# Editing a nanobody against a phage head-tail adaptor

Target, a putative SPP1-family phage head-tail adaptor from Celeribacter: MKAGNLDRQVSFERKAEEITETGATLETWETFLTVRAEVRDLMADQVTLDLGEGEKATRVFVIRWTPATITTDDRVTYKGQSYDIRQIVELDRRGGLQITGAAV

Starting nanobody: QVQLVESGGGLVQAGDSLRLSCAASGRTFSKYAMGWFRQALGKEREFVAVIYPYNGFTYYTDSVKGRFTISRDNAKNTVYLQMNSLKPEDTAVYYCARGAEITEDWRSGNWKFKYWGQGTQVTVSS

In silico complex, binder last:
């Protein structure tokens, strides 16, 4: 992974629960990580994905390793579009992360 | 609302050990990074330690590495700071914090925590 290819900014969000003054539970999305990423578009051909047929806005985000664990319950936001995280692959020994996201 | 309550502070001698605790309210404690900061009289608040959820990754400011250990107990919604080989320079009010946003420069201590406790005083006499 070349550092020069990390030329886009992405944010990762996690569901958070807040208790209102009335005791009600409110779910929100909180940003927990904002980093530079390489963004790859995989929409043109489904041959490289085993995530499901018919997904039109599938992207791959490559980032440097981070202590903030990312899970498939989290989502990534890029250029105002949110992506459900479908797969997370660690590259080498903390060399980086490859995150596959499907547009919502 | 999230509440963080620190305890375990006190007056000790140089070389002693002390364990700080921070009890957190809320049902999702296990999903959040937890941290300790400190503020000495007349100084700005500085980062001490952080522990991340899931992988348990920890990171410390240089002045406490090898002496302090951060840990968490998700069943008790509690984060701890074990402070060994205390020095007078460790004298400060210690604050517990929850919820960090990280950037590429996470090693610089440039973290954003959303919720803070009221602090507990640690005083180390020579």
């Amino acid at each position: 992974m070349k550092a020069g290819n990390l030329d886009r900014q992405v944010s990762f969000e996690r569901k958070a629960e807040e208790i209102t003054e009335t005791g009600a539970t409110l779910e929100t999305w909180e940003t927990f990580l904002t980093v530079r990423a390489e963004v790859r578009d995989l929409m043109a051909d489904q041959v490289t994905l085993d995530l499901g047929e018919g997904e039109k806005a599938t992207r791959v985000f490559v980032i440097r390793w981070t202590p903030a664990t990312i899970t498939t319950d989290d989502r990534v936001t890029y250029k105002g579009q949110s992506y459900d995280i479908r797969q997370i692959v660690e590259l080498d020994r903390r060399g980086g992360l490859q995150i596959t996201g499907a547009a919502v | 609302q999230v509440q963080l309550v620190e305890s375990g502070g006190g007056l000790v001698q140089a070389g002693d050990s002390l364990r700080l605790s921070c009890a957190a309210s809320g049902r999702t404690f296990s999903k959040y990074a937890m941290g300790w900061f400190r503020q000495a009289l007349g100084k700005e608040r500085e980062f001490v330690a952080v522990i991340y959820p899931y992988n348990g990754f920890t990171y410390y400011t240089d002045s406490v590495k090898g002496r302090f250990t951060i840990s968490r107990d998700n069943a008790k919604n509690t984060v701890y700071l074990q402070m060994n080989s205390l020095k007078p320079e460790d004298t400060a009010v210690y604050y517990c914090a929850r919820g960090a946003e990280i950037t590429e420069d996470w090693r610089s201590g440039n973290w954003k925590f959303k919720y803070w406790g009221q602090g507990t005083q640690v005083t180390v006499s020579s």

The site spans the target strands R14–T20 and E30–R36, plus loop residues including R64–T69 and T71. Binder CDR1 faces the first strand, CDR2 the loop around P67, and CDR3 the second strand and that loop. Numbering is sequential along each chain, without an antibody scheme.

However plausible, all structures and binding effects here are predictions, not measurements. Each variant edits the parent, the best binder so far.

## Variant 1

Problem: Binder R27 forms a salt bridge with target E17 and a hydrogen bond with T25. Binder T28 packs on target E17, N55 hydrogen-bonds to target T69 and the P67 backbone, and A100 grazes target F32. Say what R27→F + T28→K + N55→H + A100→K does to the predicted interaction.

Solution: It loosens it greatly, leaving no reliable pose. Lost polar contacts or crowding by lysine at 100 could be responsible, but the edits cannot be separated.

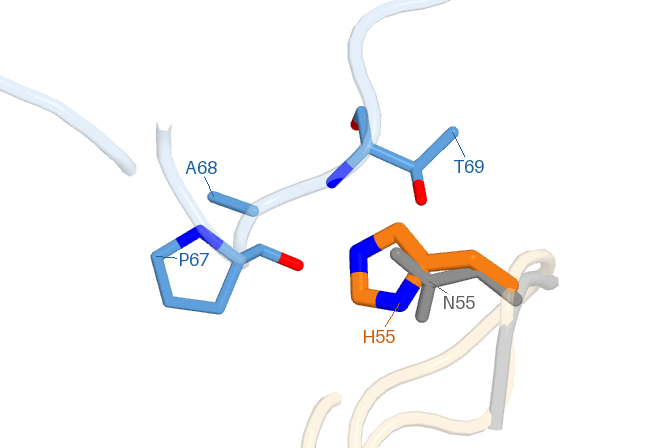
N55→H, overlaid on the parent's pose near target P67, A68 and T69, with the old side chain gray, the new one orange and target residues blue. Here and below, any dashes link polar atoms that lie close in one sampled model; a bond that most other predictions lack is treated as absent in the text.

## Variant 2

Problem: Binder I102 pairs backbone to backbone with target F32 and T34, and packs on L33 and A68. Binder R27 and N55 make the polar contacts above. Does R27→V + N55→S + I102→A leave predicted binding unchanged?

Solution: No, it falls sharply, and the placement is uncertain. All three side chains shrink, probably giving up both polar reach and hydrophobic packing.

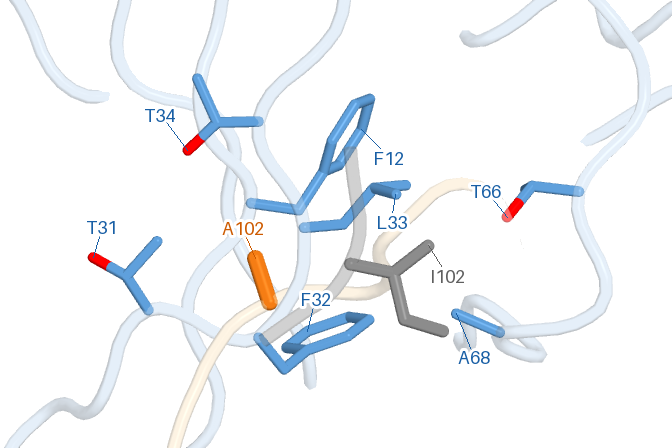
I102→A, overlaid on the parent's pose near target F32, L33, T34 and A68.

## Variant 3

Problem: In CDR2, Y52 packs on target P67 and A68, F57 packs on target W65 and P67, and N55 hydrogen-bonds to the same loop. Identify the impact of Y52→L + N55→T + F57→I on predicted binding strength.

Solution: It decreases steeply, with no dependable pose. Aromatic faces stack well on proline, and removing two while shortening residue 55 may undo the hold on this loop.

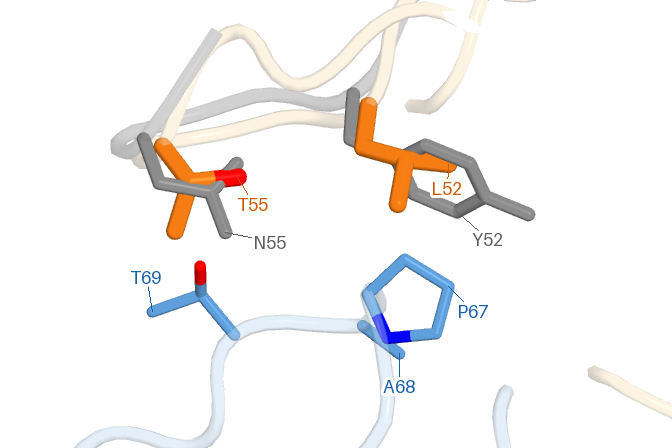
N55→T and Y52→L, overlaid on the parent's pose beside target P67, A68 and T69.

## Variant 4

Problem: W106, in CDR3, rests on target W65 and P67. Say what W106→F does to the predicted interaction.

Solution: It loosens it, and the pose becomes uncertain. Phenylalanine is smaller and lacks a polar group, so being aromatic is apparently not enough here.

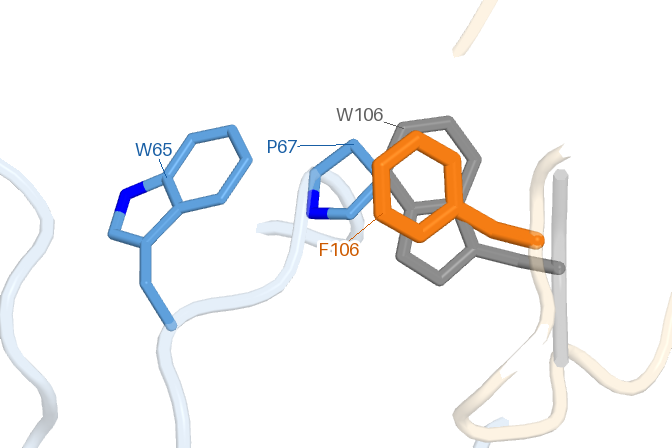
W106→F beside target W65 and P67.

## Variant 5

Problem: R98, at the base of CDR3, only brushes target E30. Does R98→S leave predicted binding unchanged?

Solution: No, it goes up, and this variant becomes the parent. S98 makes no lasting target contact, but binder R27 gains a salt bridge with target E30, and binder K31 and Y32 pack on target R14. Packing of binder T28 on target E17 and binder E101 on target F32 is lost. Removing the long arginine may let CDR1 settle closer.

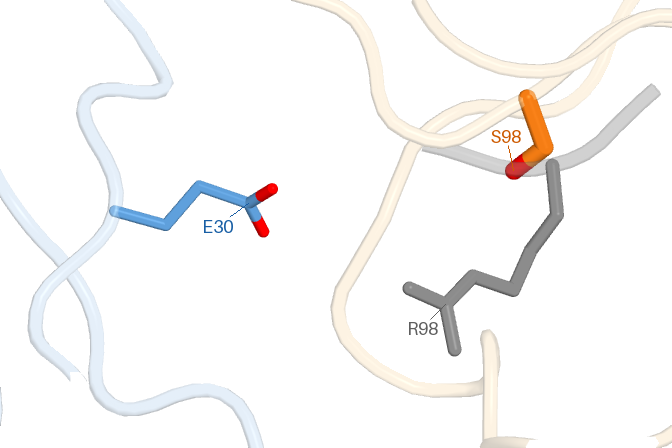
R98→S near target E30.

## Variant 6

Problem: Binder Y32 packs on target R14 and hydrogen-bonds to E30, while binder P53 skims target R14 and T69. Binder N55 and W106 both contact target P67. Identify the impact of Y32→L + P53→T + N55→L + W106→F on predicted binding strength.

Solution: It decreases greatly, and no trustworthy pose emerges. W106→F already hurts alone, and the leucine side chains cannot hydrogen-bond, so several losses may add up.

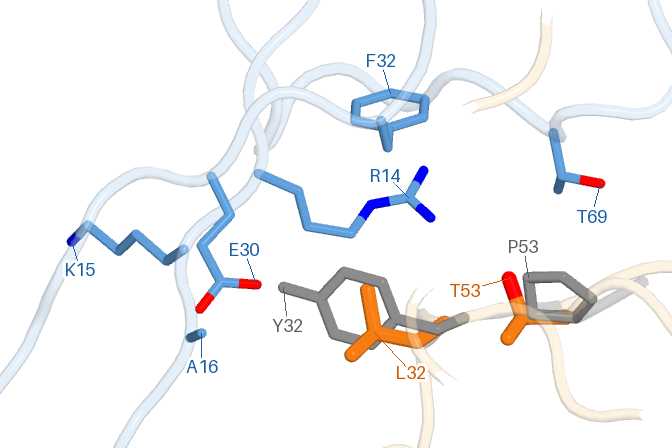
Y32→L and P53→T near target R14, E30, F32 and T69.

## Variant 7

Problem: Binder E104 packs on target V35, hydrogen-bonds to the R36 backbone and forms salt bridges with R36 and R64. Binder N55 holds the target loop, and S98 has no stable partner. Say what N55→S + S98→R + E104→D does to the predicted interaction.

Solution: It loosens it severely, with no reliable pose. Restoring R98 reverses a gain, and serine may fall short of the bonds N55 makes. The aspartate cannot be judged separately.

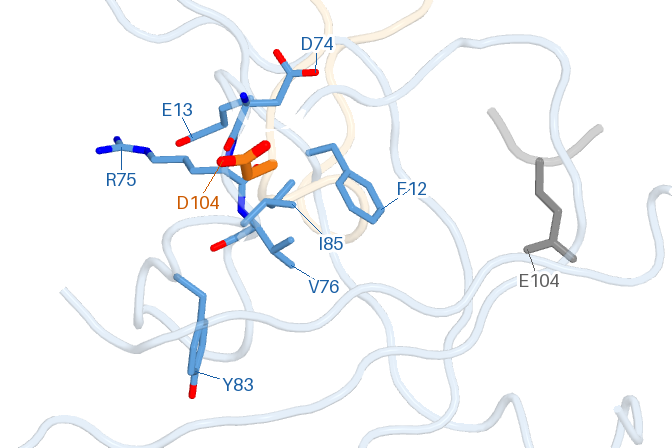
E104→D, overlaid on the parent's pose, with target F12, E13, D74 and R75 among the residues drawn.

## Variant 8

Problem: Binder R27 now forms salt bridges with target E18 and E30. Does R27→Y leave predicted binding unchanged?

Solution: No, it goes down. Y27 only grazes target E17 and E18. Binder V2 gains packing on target E18, while binder Y54 loses target T71. This acidic patch seems to need a positive charge.

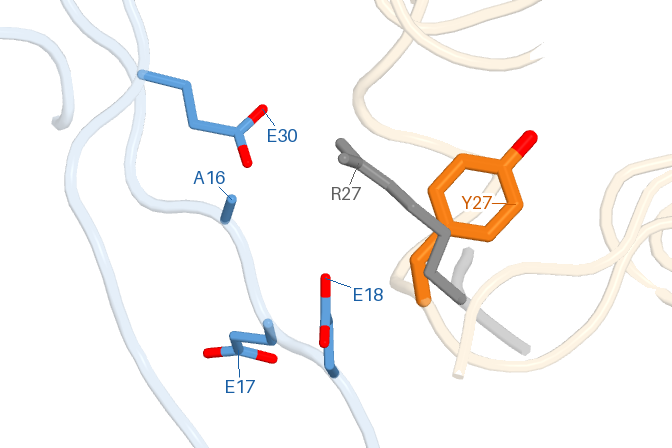
R27→Y near target A16, E17, E18 and E30.

## Variant 9

Problem: E101, in CDR3, packs on target T31 and hydrogen-bonds to T34. Identify the impact of E101→L on predicted binding strength.

Solution: It is essentially unaffected, and the parent stays. L101 lightly touches target F32, L33 and T34, and binder Y32 gains packing on target F32. The hydrogen bond appears dispensable, or the new packing offsets it.

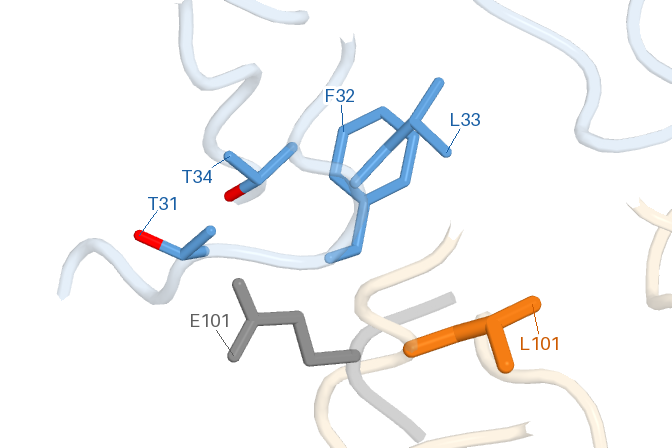
E101→L beside target T31 through T34.

## Variant 10

Problem: Binder Y54 packs on target R14, T69 and T71. Binder R27 and E104 make salt bridges, and E101 bonds to target T34. Say what R27→L + Y54→D + E101→M + E104→Y does to the predicted interaction.

Solution: It loosens it drastically, leaving the placement uncertain. Losing the charge pairs at 27 and 104 along with the ring at 54 is the likely cause, since position 101 tolerates a hydrophobic residue.

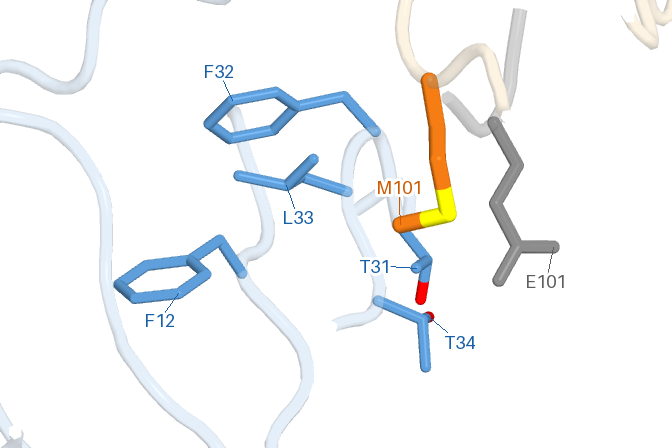
E101→M, overlaid on the parent's pose beside target T31 through T34.

## Variant 11

Problem: The amide of binder N55 hydrogen-bonds to target T69 and the P67 backbone. Does N55→L leave predicted binding unchanged?

Solution: No, it goes down. L55 merely brushes target T69. Binder F57 and I102 gain packing on target R94 and A68 respectively, but binder Y32 loses target R14 and binder E104 loses its bridge to target R64. Leucine is similar in size to asparagine, so the amide's hydrogen bonds are probably what matters.

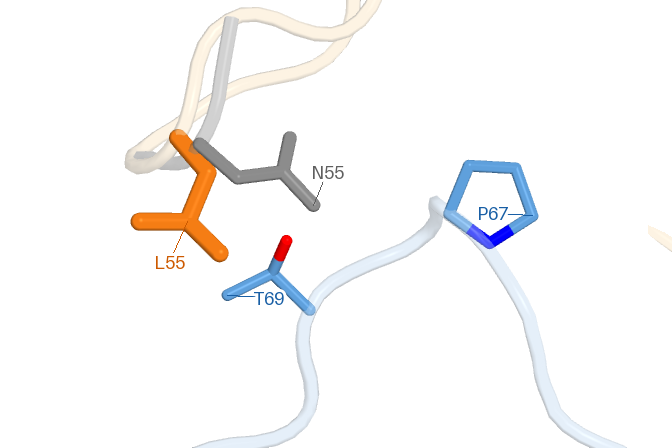
N55→L beside target P67 and T69.

## Variant 12

Problem: T103, in CDR3, has only glancing contact with target T34. Identify the impact of T103→A on predicted binding strength.

Solution: It is about the same, so the edit is not kept. A103 grazes target L33 and T34, and binder I102 loses its backbone bond to target T34. The threonine side chain seems to contribute little.

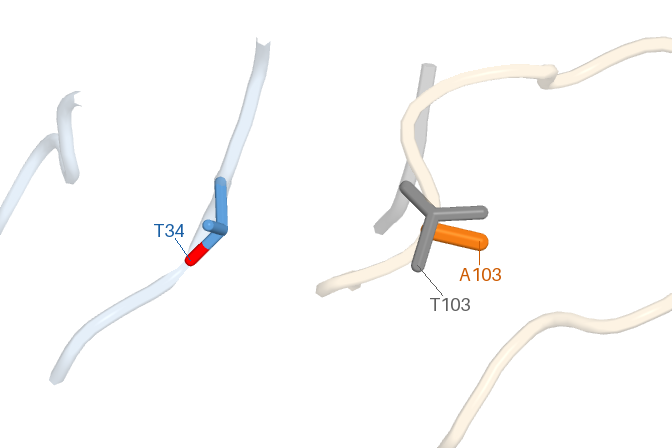
T103→A beside target T34.

## Variant 13

Problem: K31, in CDR1, makes a backbone hydrogen bond with target R14 and packs on it. Say what K31→H does to the predicted interaction.

Solution: It loosens it. H31 keeps the backbone bond but loses the packing, perhaps because a rigid ring fits poorly beside the arginine.

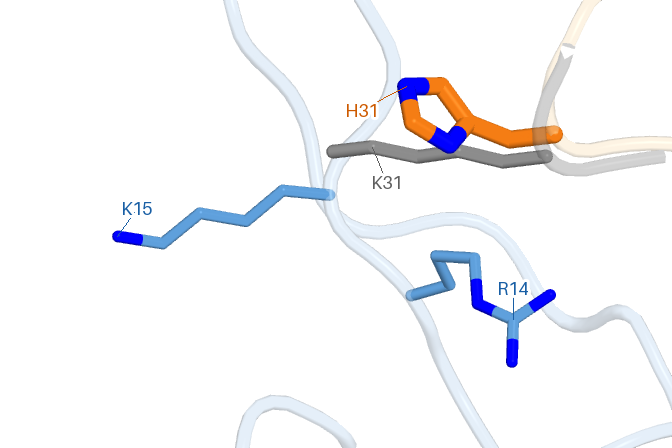
K31→H beside target R14 and K15.

## Variant 14

Problem: Binder Y32 lies against target R14 and hydrogen-bonds to E30. Does Y32→I leave predicted binding unchanged?

Solution: Yes, roughly, and the parent stays. I32 has no persistent target contact, but binder G26 and T28 gain backbone bonds with target I19 and E17 respectively. Strand-like pairing by CDR1 may compensate for the tyrosine.

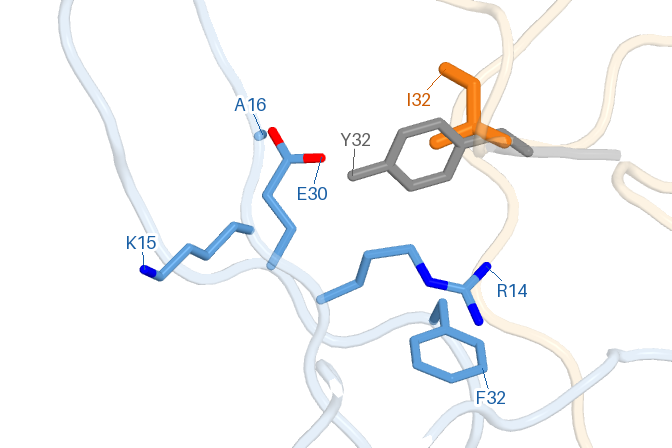
Y32→I near target R14, A16, E30 and F32.

## Variant 15

Problem: P53, in CDR2, lightly touches target R14 and T69. Identify the impact of P53→V on predicted binding strength.

Solution: It decreases. V53 makes no lasting target contact, though binder I102 gains packing on target A68. The contacts explain little; proline may hold CDR2 in shape.

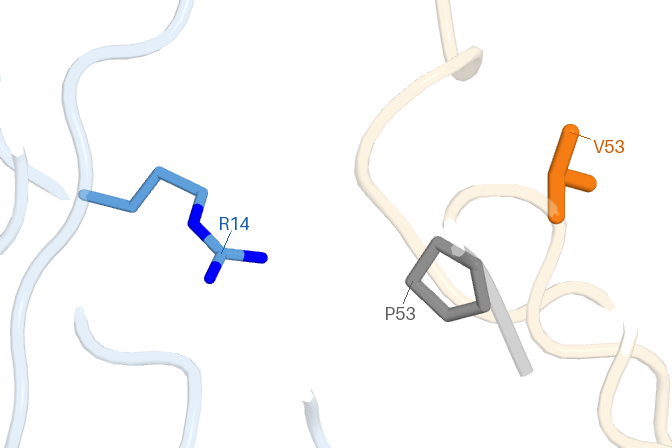
P53→V near target R14.

## Variant 16

Problem: Binder Y52 packs on target P67 and A68. Say what Y52→F does to the predicted interaction.

Solution: It tightens it, giving a new parent. F52 keeps both contacts, binder Y32 gains packing on target A16, and binder I102 on target A68. Salt bridges from binder E104 to target R64 and binder K114 to target E30 disappear. The nonpolar proline and alanine probably suit a ring with no hydroxyl to bury.

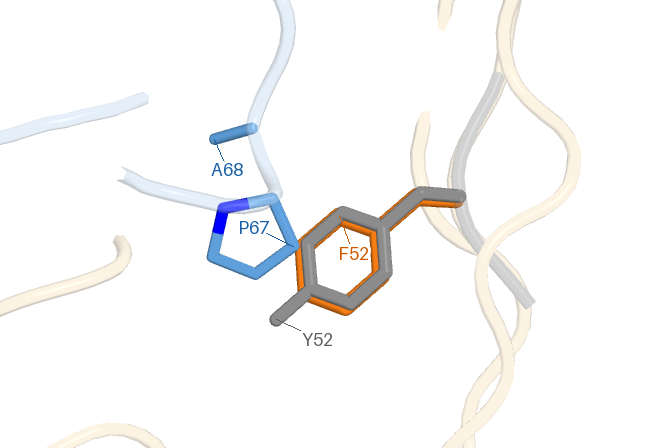
Y52→F beside target P67 and A68.

## Variant 17

Problem: Binder K31 bonds through the backbone with target R14. Binder E104 packs on target V35 and R36 and bonds to the R36 backbone, while binder Y115 hydrogen-bonds to target E18. Does K31→L + E104→N + Y115→F leave predicted binding unchanged?

Solution: No, it falls steeply, with no dependable pose. Losing the acid near target R36 or the hydroxyl at 115 could each contribute.

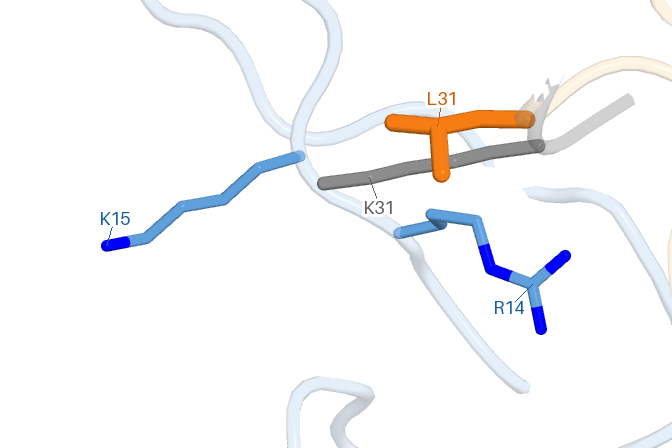
K31→L, overlaid on the parent's pose beside target R14 and K15.

## Variant 18

Problem: Binder K31 and E104 have the contacts just described, and F113 has no stable target partner. Identify the impact of K31→T + E104→D + F113→Y on predicted binding strength.

Solution: It increases, and all three edits carry forward. Binder T31 keeps the backbone bond with target R14. D104 keeps target V35 and the R36 backbone bond, while Y113 still has no partner. Binder W106 gains packing on target W65 and T66, and K114 regains target E30, though binder Y32 loses target A16. The shorter acid may seat CDR3 closer, but no edit can be credited alone.

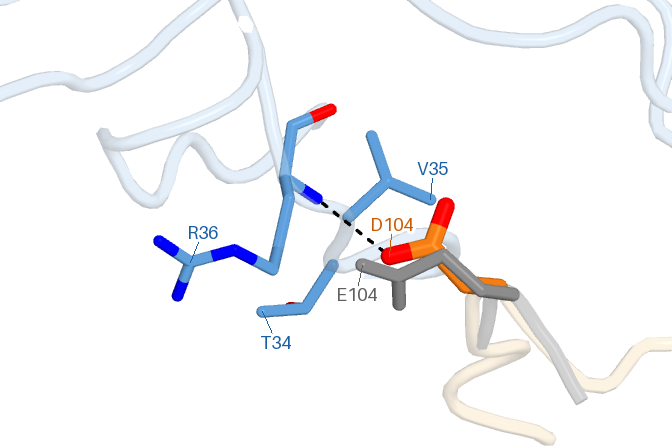
E104→D beside target T34, V35 and R36.

## Variant 19

Problem: Binder G26 pairs with the backbone of target I19, and K114 forms a salt bridge with target E30. Binder F57 and W106 both pack on target W65 and P67, with W106 also on T66. Say what G26→R + F57→M + W106→Y + K114→N does to the predicted interaction.

Solution: It tightens it, and all four edits are kept. R26, M57 and Y106 preserve their predecessors' contacts, while N114 only grazes target E30. Binder Y32 gains packing on target F32, and binder Y59 on target P67. Tyrosine, like tryptophan, has a polar group and more reach than phenylalanine, which may suit position 106, though its share of the gain is unknown.

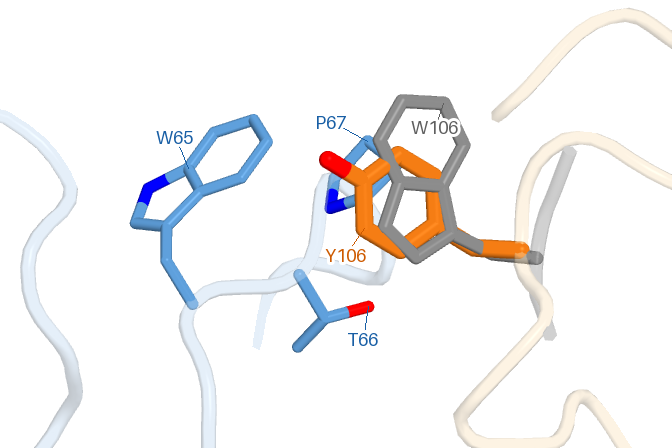
W106→Y beside target W65, T66 and P67.

## The resulting design

The last variant is the best overall, with a confidently modelled interface and far stronger predicted binding than the start. It carries G26→R + K31→T + Y52→F + F57→M + R98→S + E104→D + W106→Y + F113→Y + K114→N.

Final sequence: QVQLVESGGGLVQAGDSLRLSCAASRRTFSTYAMGWFRQALGKEREFVAVIFPYNGMTYYTDSVKGRFTISRDNAKNTVYLQMNSLKPEDTAVYYCASGAEITDDYRSGNWKYNYWGQGTQVTVSS

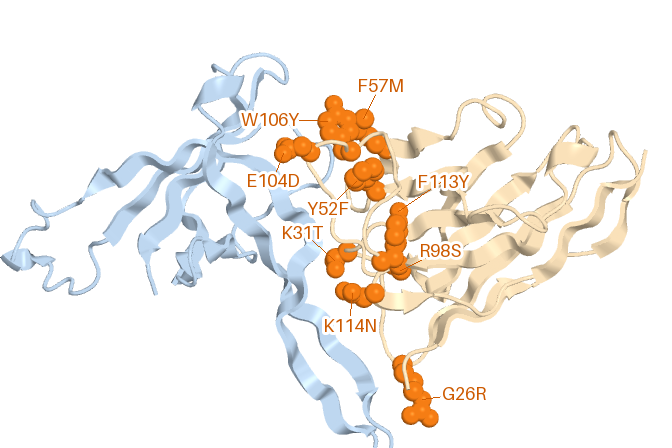
The final complex, with the target pale blue, the binder pale orange and side chains that differ from the start as orange spheres.

## What this target wants

Around target W65–T69, the predictions favor broad packing and a well-placed amide. Binder F52 covers target P67 and A68, N55 supplies two hydrogen bonds, and P53 probably shapes CDR2. Tryptophan or tyrosine at 106 and phenylalanine or methionine at 57 cover target W65 and P67.

Along the target strands, they favor backbone pairing, made by binder I102 with target F32 and T34 and by binder residue 26 with target I19. They also favor complementary charges: binder R27 facing target E30, and an acid at 104 near target R36 and R64. A small serine is preferred to arginine at 98, while positions 32, 101 and 103 each tolerate the single edit tried.

The predictions argue against tyrosine at 27, histidine at 31, valine at 53, leucine at 55 and phenylalanine at 106. Combined edits fare best when they preserve backbone bonds and packing, and poorly when they strip several side-chain contacts at once.